The target was a type III secretion system chaperone from a Parachlamydiaceae bacterium, possibly represented by just one domain. Its binding site combined helical surfaces, rich in acidic and hydrophobic side chains, with a short strand and neighboring loops.

Target sequence: MLEKLIENLIPDMELGNTKLASEVPGTYAIPLDDGLTVLISEIPNGISLKCSVAPYPKVHEEIFSTQAMLGNLFGQGTRGATLGLSNDGNTLTLTQIIDYNIDYKEFKELLEDFINAVDFWRDEALNHK

Starting antibody Fv: VH: DVQLQESGPSLVKPSQTLSLTCSVTGDSVRISKWSWIRKFPGNRLEYMGYVRLLGSTGYNPSLKSRISITRDTSKNQYYLDLNSVTTEDTATYYCANTLLGYWGQGTLVTVSA VL: DIVLTQSPATLSVTPGNSVSLSCRASQSIGGYLHWYQQKSHESPRLLIKFASMRASGIPSRFSGSGSGTDFTLSINSVETEDFGMYFCQQLNSYPLTFGGGTKLEIK

The two are predicted to dock like this:
């Protein structure tokens, strides 16, 4: 199922002949500008979206962390995704699990919303003071 | 810094097509939702529509088939075409990313015979 | 379409006093509301993101609160540079919509 969704995605992203399949089976790497990549994976009973959004702010980081937790709680700029932190604490992440019973139209809309959430929280992290 | 700049004619005759270009620069956001908004005399703001990097568009129903928003990712530009204009389309037109709050300076377009 | 009703239409205030501006949505928009300031001949300036997140570079005298249908922009100790138009915008549902604005003017 994910393979078909990705095949339909290629022309809409104007990727041409870009190979999206990763070395990991069932995982696709969707390039965005600025070197950002959305990883899309088949998982049991669904699809996972994940992005390493930005370096985690190092100045007033407790304030940023509070904003991120409120973003998860109230849906501020996340829409259906969840903000997180990489294992080493250095990278802001965004992750979303999608119901596997999804057609391409819904997939496209959810992916666009996920990318918007990446865009918003990357801007927040990079401008945080 | 993200910067947006509108360009196009300042005077358009009724029944013609209003065509505007937004040039986007900066190293911040390039994959978001890119919008056109207009402000009428009397300070009323109207959201006209958007285009997303994936090609999705959405238009204000009040503009229906008169509006087209397109993009050229190689030039980092997006465009507004508003067909069959009347004097009621006289407004200041803004390109914007309203999710992030970045706006162009605005361009006044007058529709007059 | 989601209608945003801003009140009052005009608010006269003496500098140094505090004010609250109201934005009411015709249906729930969660926290998906931005607040803008617009002075004459300028582009809108984002003040508050998603109801309560102060935008970068915005003075702490500006704050936002509310969720669902009722939202408030508060300005503590208004300064002369704060006079102008204030708009709310919802980002919950398309078409996105703006409130009619509140004019903040010197008393």
């Amino acid at each position: 199922m994910l393979e078909k969704l990705i095949e339909n995605l290629i022309p809409d992203m104007e990727l041409g002949n870009t190979k999206l399949a990763s070395e990991v089976p069932g995982t696709y790497a969707i390039p965005l500008d600025d070197g950002l990549t959305v990883l899309i994976s088949e998982i049991p009973n669904g699809i996972s979206l994940k992005c390493s959004v930005a370096p985690y702010p190092k100045v007033h980081e407790e304030i940023f962390s509070t904003q991120a937790m409120l973003g998860n709680l109230f849906g501020q700029g996340t829409r259906g995704a969840t903000l997180g932190l990489s294992n080493d604490g250095n990278t802001l992440t965004l992750t979303q699990i999608i119901d596997y019973n999804i057609d391409y139209k819904e997939f496209k809309e959810l992916l666009e919303d996920f990318i918007n959430a990446v865009d918003f929280w990357r801007d927040e992290a990079l401008n945080h003071k | 810094d993200v910067q947006l700049q509108e360009s196009g004619p300042s005077l358009v005759k009724p029944s013609q097509t209003l065509s505007l270009t937004c040039s986007v620069t900066g190293d911040s956001v390039r994959i978001s939702k890119w919008s056109w908004i207009r402000k009428f005399p009397g300070n009323r703001l109207e959201y006209m529509g958007y285009v997303r990097l994936l090609g999705s568009t959405g238009y204000n129903p009040s503009l229906k088939s008169r509006i087209s928003i397109t993009r050229d990712t190689s030039k980092n530009q997006y465009y507004l075409d508003l067909n069959s204009v009347t004097t009621e389309d006289t407004a200041t037109y803004y390109c914007a990313n309203t999710l992030l709050g970045y706006w162009g300076q605005g361009t006044l377009v007058t529709v007059s015979a | 379409d989601i209608v945003l009703t801003q009140s009052p239409a005009t608010l006269s205030v003496t500098p140094g006093n505090s004010v609250s501006l109201s934005c009411r949505a015709s249906q729930s928009i969660g926290g998906y509301l931005h607040w803008y300031q617009q002075k004459s001949h300028e582009s809108p300036r984002l003040l508050i993101k998603f109801a309560s997140m102060r935008a970068s570079g915005i003075p702490s005298r500006f704050s936002g609160s509310g969720s669902g249908t009722d939202f408030t922009l508060s300005i503590n100790s208004v300064e002369t540079e704060d006079f102008g138009m204030y708009f709310c915008q919802q980002l919950n549902s398309y078409p996105l919509t703006f409130g009619g604005g509140t004019k903040l003017e010197i008393k």

Residues of the antibody's heavy and light chains are marked HC and LC, and unmarked residues belong to the target; numbering is sequential along each chain. All structures and outcomes were predictions from modeled interfaces, not measurements. Each mutant was compared with the template, the best design up to that point.

## LC Leu91Lys

Predicted affinity decreased sharply with LC Leu91Lys. In the template, this CDR-L3 leucine hydrogen-bonded through its backbone to Arg79, whereas the mutant had no reliable pose. A positive charge near that arginine may have been unfavorable.

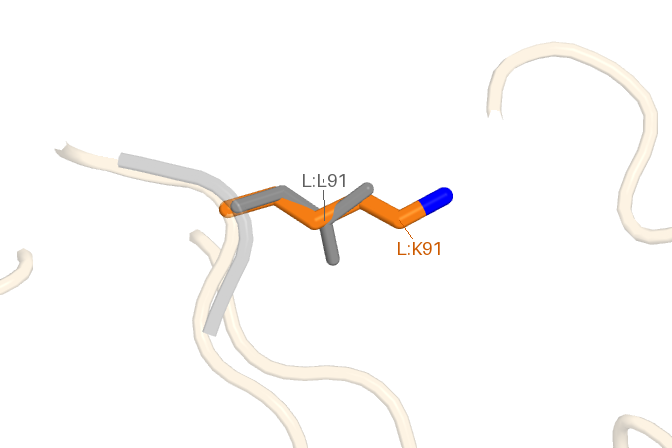
LC Leu91Lys is overlaid on the template pose, with the old side chain gray and the new one orange; target residues, blue in the close-ups, are too distant to appear. The close-ups each come from a single predicted structure, whose polar contacts are dashed; only those that persist from model to model count as bonds in the text.

## LC Leu91Pro

LC Leu91Pro was strongly disfavored by the calculation. No dependable complex was modeled. With lysine and proline both faring poorly, leucine may have helped shape the loop that presented its backbone to Arg79.

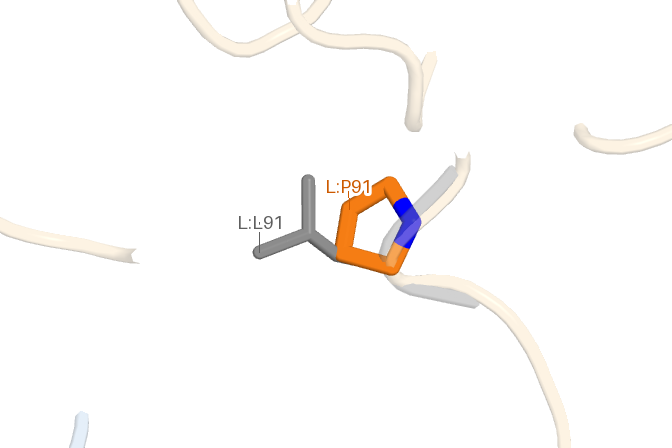
LC Leu91Pro is overlaid on the template pose, with no target residue near enough to draw.

## HC Arg52Leu and LC Lys49Gln

Together, HC Arg52Leu and LC Lys49Gln came out far behind in the prediction. HC Arg52, in CDR-H2, had formed salt bridges with Glu112 and Asp113, while framework residue LC Lys49 had paired with Glu124 and rested against Phe120. The mutant could not be placed with confidence, and the loss could not be assigned to either mutation.

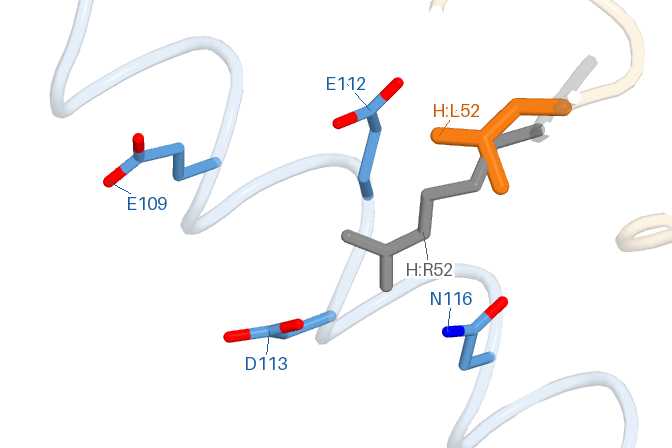
HC Arg52Leu is overlaid on the template pose beside Glu109, Glu112, Asp113 and Asn116.

## LC Tyr32Ile

LC Tyr32Ile left predicted affinity essentially unchanged and was not retained. The CDR-L1 tyrosine had lain against Gly75 and Arg79 and hydrogen-bonded to their backbones; isoleucine only grazed Gly75. New hydrogen bonds from HC Ser32 to Asn116 and Asp119 may have compensated.

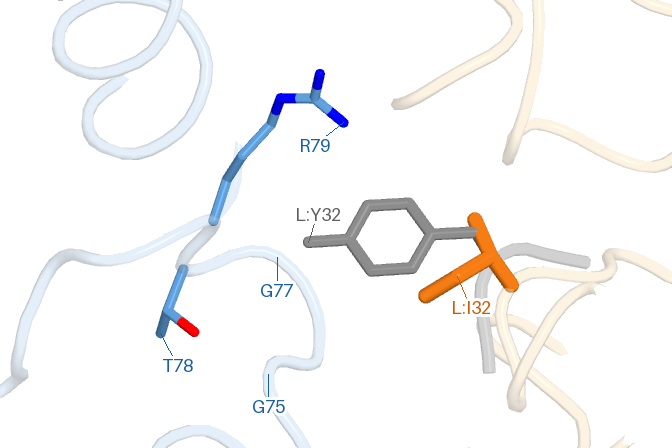
LC Tyr32Ile is shown with Gly75, Gly77, Thr78 and Arg79.

## LC Phe50Asn

With LC Phe50Asn, predicted affinity was much lower. The CDR-L2 phenylalanine had packed against Gln76, Gly77 and Phe120, with a backbone hydrogen bond to Gln76. The mutant's pose was uncertain, but a small polar amide probably could not replace a ring spanning the target's loop and helix.

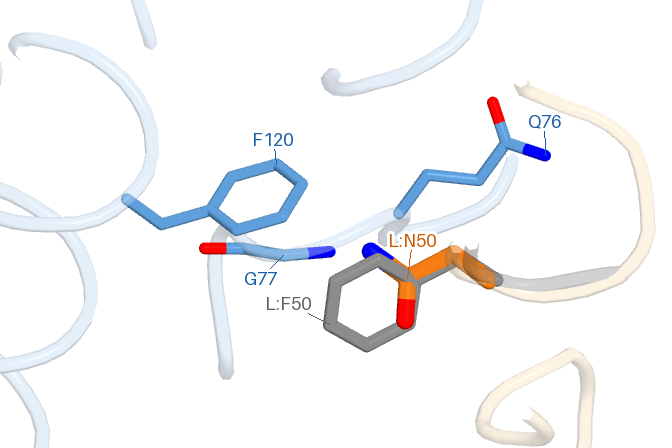
LC Phe50Asn is shown with Gln76, Gly77 and Phe120.

## HC Arg52Gly

HC Arg52Gly was superior by the score and became the template. Glycine gave up the salt bridges to Glu112 and Asp113 and made no persistent contact itself. However, HC Leu53 now packed against Glu112 and HC Leu54 reached Asp12, suggesting that added room or flexibility let CDR-H2 settle closer. Loss of the arginine's charge was therefore unlikely to explain the earlier double mutant by itself.

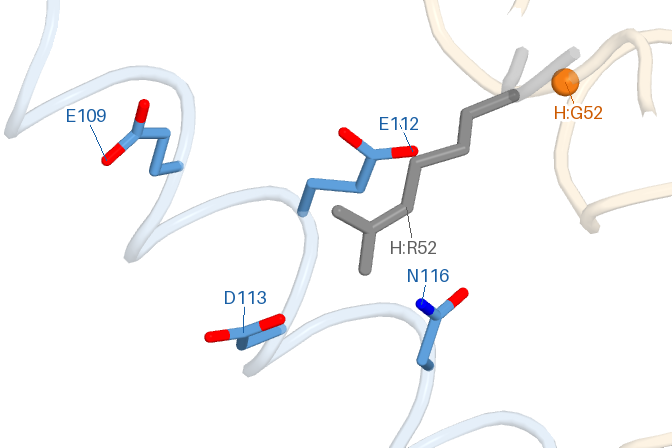
HC Arg52Gly is shown with Glu109, Glu112, Asp113 and Asn116.

## LC Phe50Trp

The calculation heavily disfavored LC Phe50Trp. Tryptophan kept the phenylalanine's contacts, but HC Leu99 lost Phe120, HC Leu100 lost Asp123, and LC Tyr32 lost its bond to Gly75. The larger ring may have displaced its neighbors, implying that the position required a close fit in size.

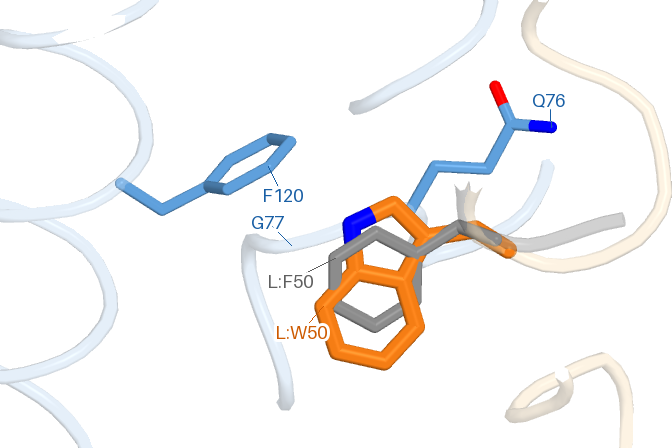
LC Phe50Trp is shown with Gln76, Gly77 and Phe120.

## LC Tyr32Phe

Predicted affinity decreased with LC Tyr32Phe. Without the hydroxyl, the ring lost its hydrogen bonds to the Gly75 and Arg79 backbones and only brushed those residues. Isoleucine had shed the same bonds without penalty in the earlier template, so their loss was at most a partial explanation.

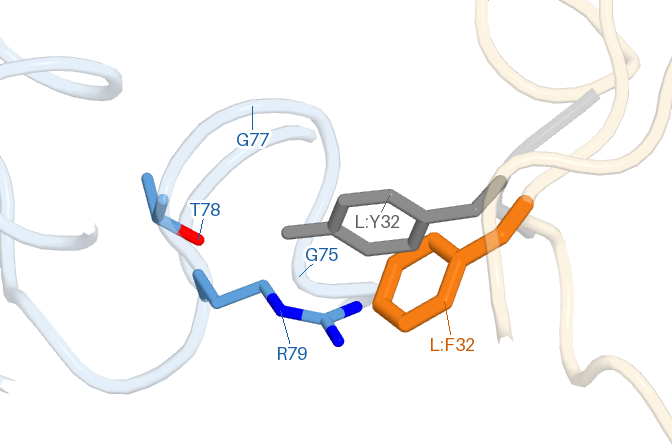
LC Tyr32Phe is shown with Gly75, Gly77, Thr78 and Arg79.

## HC Leu53Phe

HC Leu53Phe came out ahead in the prediction and was carried forward. Leucine had touched Glu112 and Ile115; phenylalanine kept both, reached Met13 and Leu111, and added a backbone hydrogen bond to Glu112. The ring probably filled this hydrophobic patch more completely.

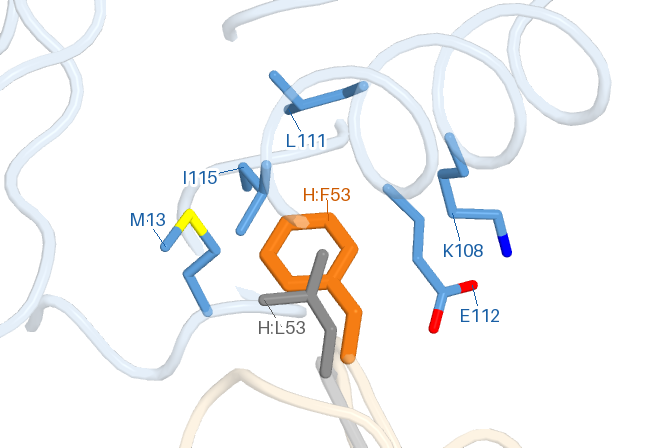
HC Leu53Phe is shown with Met13, Lys108, Leu111, Glu112 and Ile115.

## HC Lys33Glu and LC Gly31Thr

Predicted affinity increased with HC Lys33Glu and LC Gly31Thr, and both entered the template. In CDR-H1, lysine had leaned on Glu112, whereas glutamate hydrogen-bonded to Asn116. In CDR-L1, glycine had made no lasting contact, whereas threonine packed against Phe74 and bonded to its backbone. HC Phe53 also shifted from Leu111 and Glu112 toward Leu32. Either new hydrogen bond could have helped, but neither mutation was tested alone.

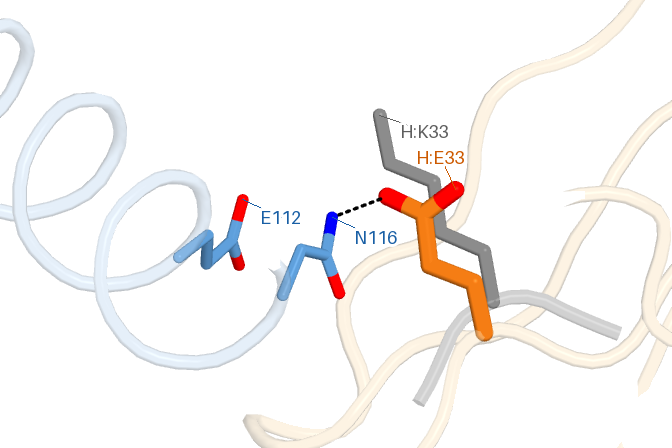
HC Lys33Glu is shown with Glu112 and Asn116.

## HC Leu54Val

HC Leu54Val was far inferior by the score. This CDR-H2 leucine had nestled among Leu9, Met13, Lys108 and Glu112, and the mutant yielded no trustworthy pose. The shorter, β-branched valine may have been unable to span that surface.

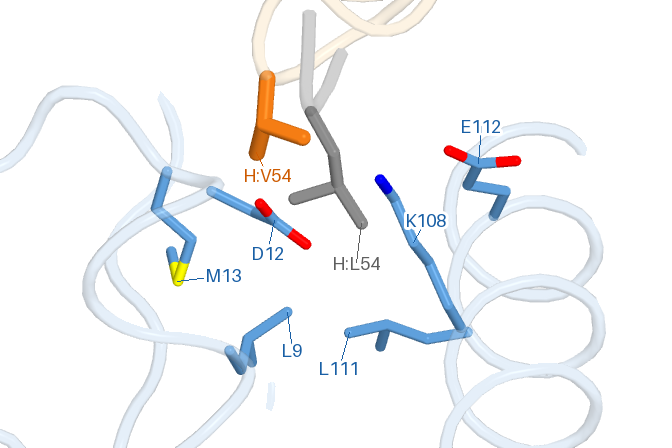
HC Leu54Val is overlaid on the template pose among Leu9, Asp12, Met13, Lys108, Leu111 and Glu112.

## HC Leu54Phe and LC Tyr32Phe

Combining HC Leu54Phe with LC Tyr32Phe lowered predicted affinity. HC Phe54 kept Leu9 and Met13 but exchanged Lys108 and Glu112 for Asp12 and Leu111. LC Phe32 still touched Arg79 but lost Gly77 and the hydrogen bonds to the Thr78 and Arg79 backbones. Because LC Tyr32Phe had already been disfavored alone, the effect of HC Leu54Phe remained unresolved.

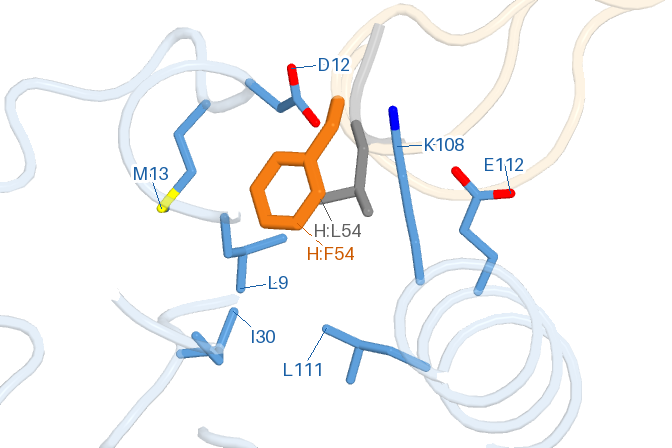
HC Leu54Phe is shown with nearby residues including Leu9, Asp12, Met13 and Leu111.

## HC Ser32Glu

HC Ser32Glu came out behind in the prediction. The CDR-H1 serine had hydrogen-bonded to Asp119. Glutamate packed against Ile115 and Asp119 but placed its carboxylate near both Asp33 and Asp119, while HC Ser28 lost its bond to Asp33. Charge repulsion probably outweighed the added packing.

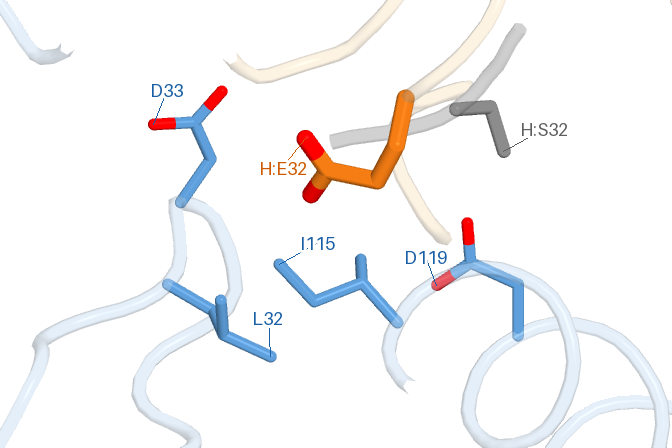
HC Ser32Glu is shown with Leu32, Asp33, Ile115 and Asp119.

## HC Leu54Trp and HC Leu99Phe

Predicted affinity was lower for HC Leu54Trp with HC Leu99Phe. Tryptophan kept Leu9 and Met13 and gained Leu111 but, like phenylalanine, lost Lys108 and Glu112. In CDR-H3, HC Phe99 retained Asn116 and Phe120 and reached Arg79, while LC Asn92 lost its backbone bond to that arginine. Either ring may have disturbed the fit; their effects were not separated.

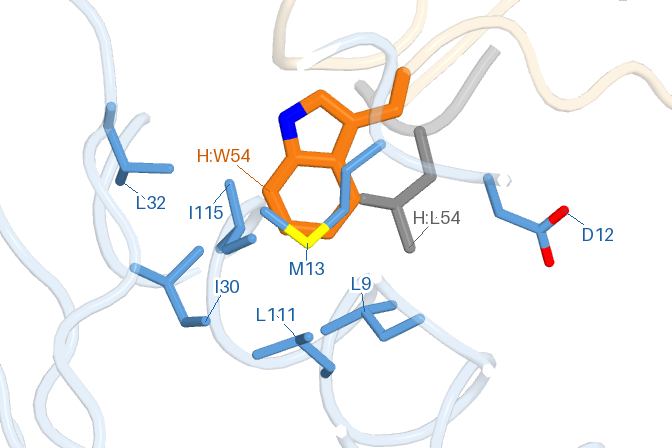
HC Leu54Trp is shown with nearby residues including Leu9, Met13, Leu111 and Ile115.

## Final design and target preferences

The best design carried HC Lys33Glu, HC Arg52Gly, HC Leu53Phe and LC Gly31Thr. Its interface was modeled with confidence, and its predicted affinity was much higher than that of the starting Fv.

Final sequence: VH: DVQLQESGPSLVKPSQTLSLTCSVTGDSVRISEWSWIRKFPGNRLEYMGYVGFLGSTGYNPSLKSRISITRDTSKNQYYLDLNSVTTEDTATYYCANTLLGYWGQGTLVTVSA VL: DIVLTQSPATLSVTPGNSVSLSCRASQSIGTYLHWYQQKSHESPRLLIKFASMRASGIPSRFSGSGSGTDFTLSINSVETEDFGMYFCQQLNSYPLTFGGGTKLEIK

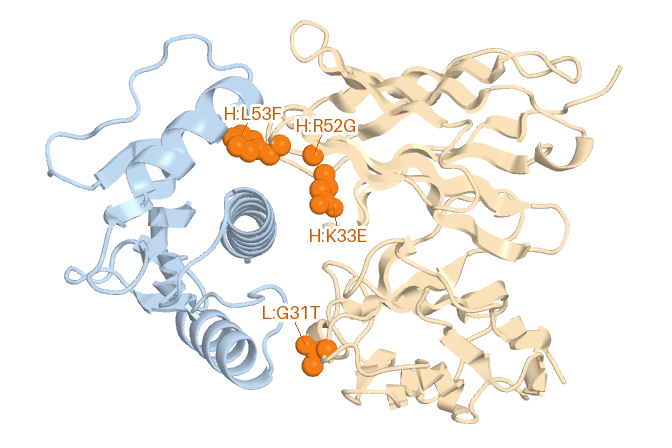
The final complex is shown with the target pale blue, the binder pale orange and the mutated side chains as orange spheres.

The predictions favored closely fitted hydrophobic side chains on two patches. Around Leu9, Met13, Leu32 and Ile115, they favored HC Phe53 and HC Leu54, preceded by a flexible HC Gly52. Around Phe120, they favored LC Phe50, flanked in the model by LC Met53, HC Leu99 and HC Leu100.

Polar contacts bordered these patches. The calculation preferred a small, neutral HC Ser32 facing Asp119 and, as a pair, HC Glu33 and LC Thr31 bonding to Asn116 and Phe74. Beside the loop bearing Arg79, it favored LC Leu91, and LC Tyr32 over phenylalanine, although isoleucine was tolerated in the starting design. Salt bridges from HC Arg30 to Asp33, HC Arg71 to Glu14 and LC Lys49 to Glu124 persisted but were not tested individually.

The predictions argued against an acid between Asp33 and Asp119, lysine or proline at LC 91, asparagine or tryptophan at LC 50, and valine at HC 54. Aromatic rings at HC 54 were disfavored only in combination with other mutations.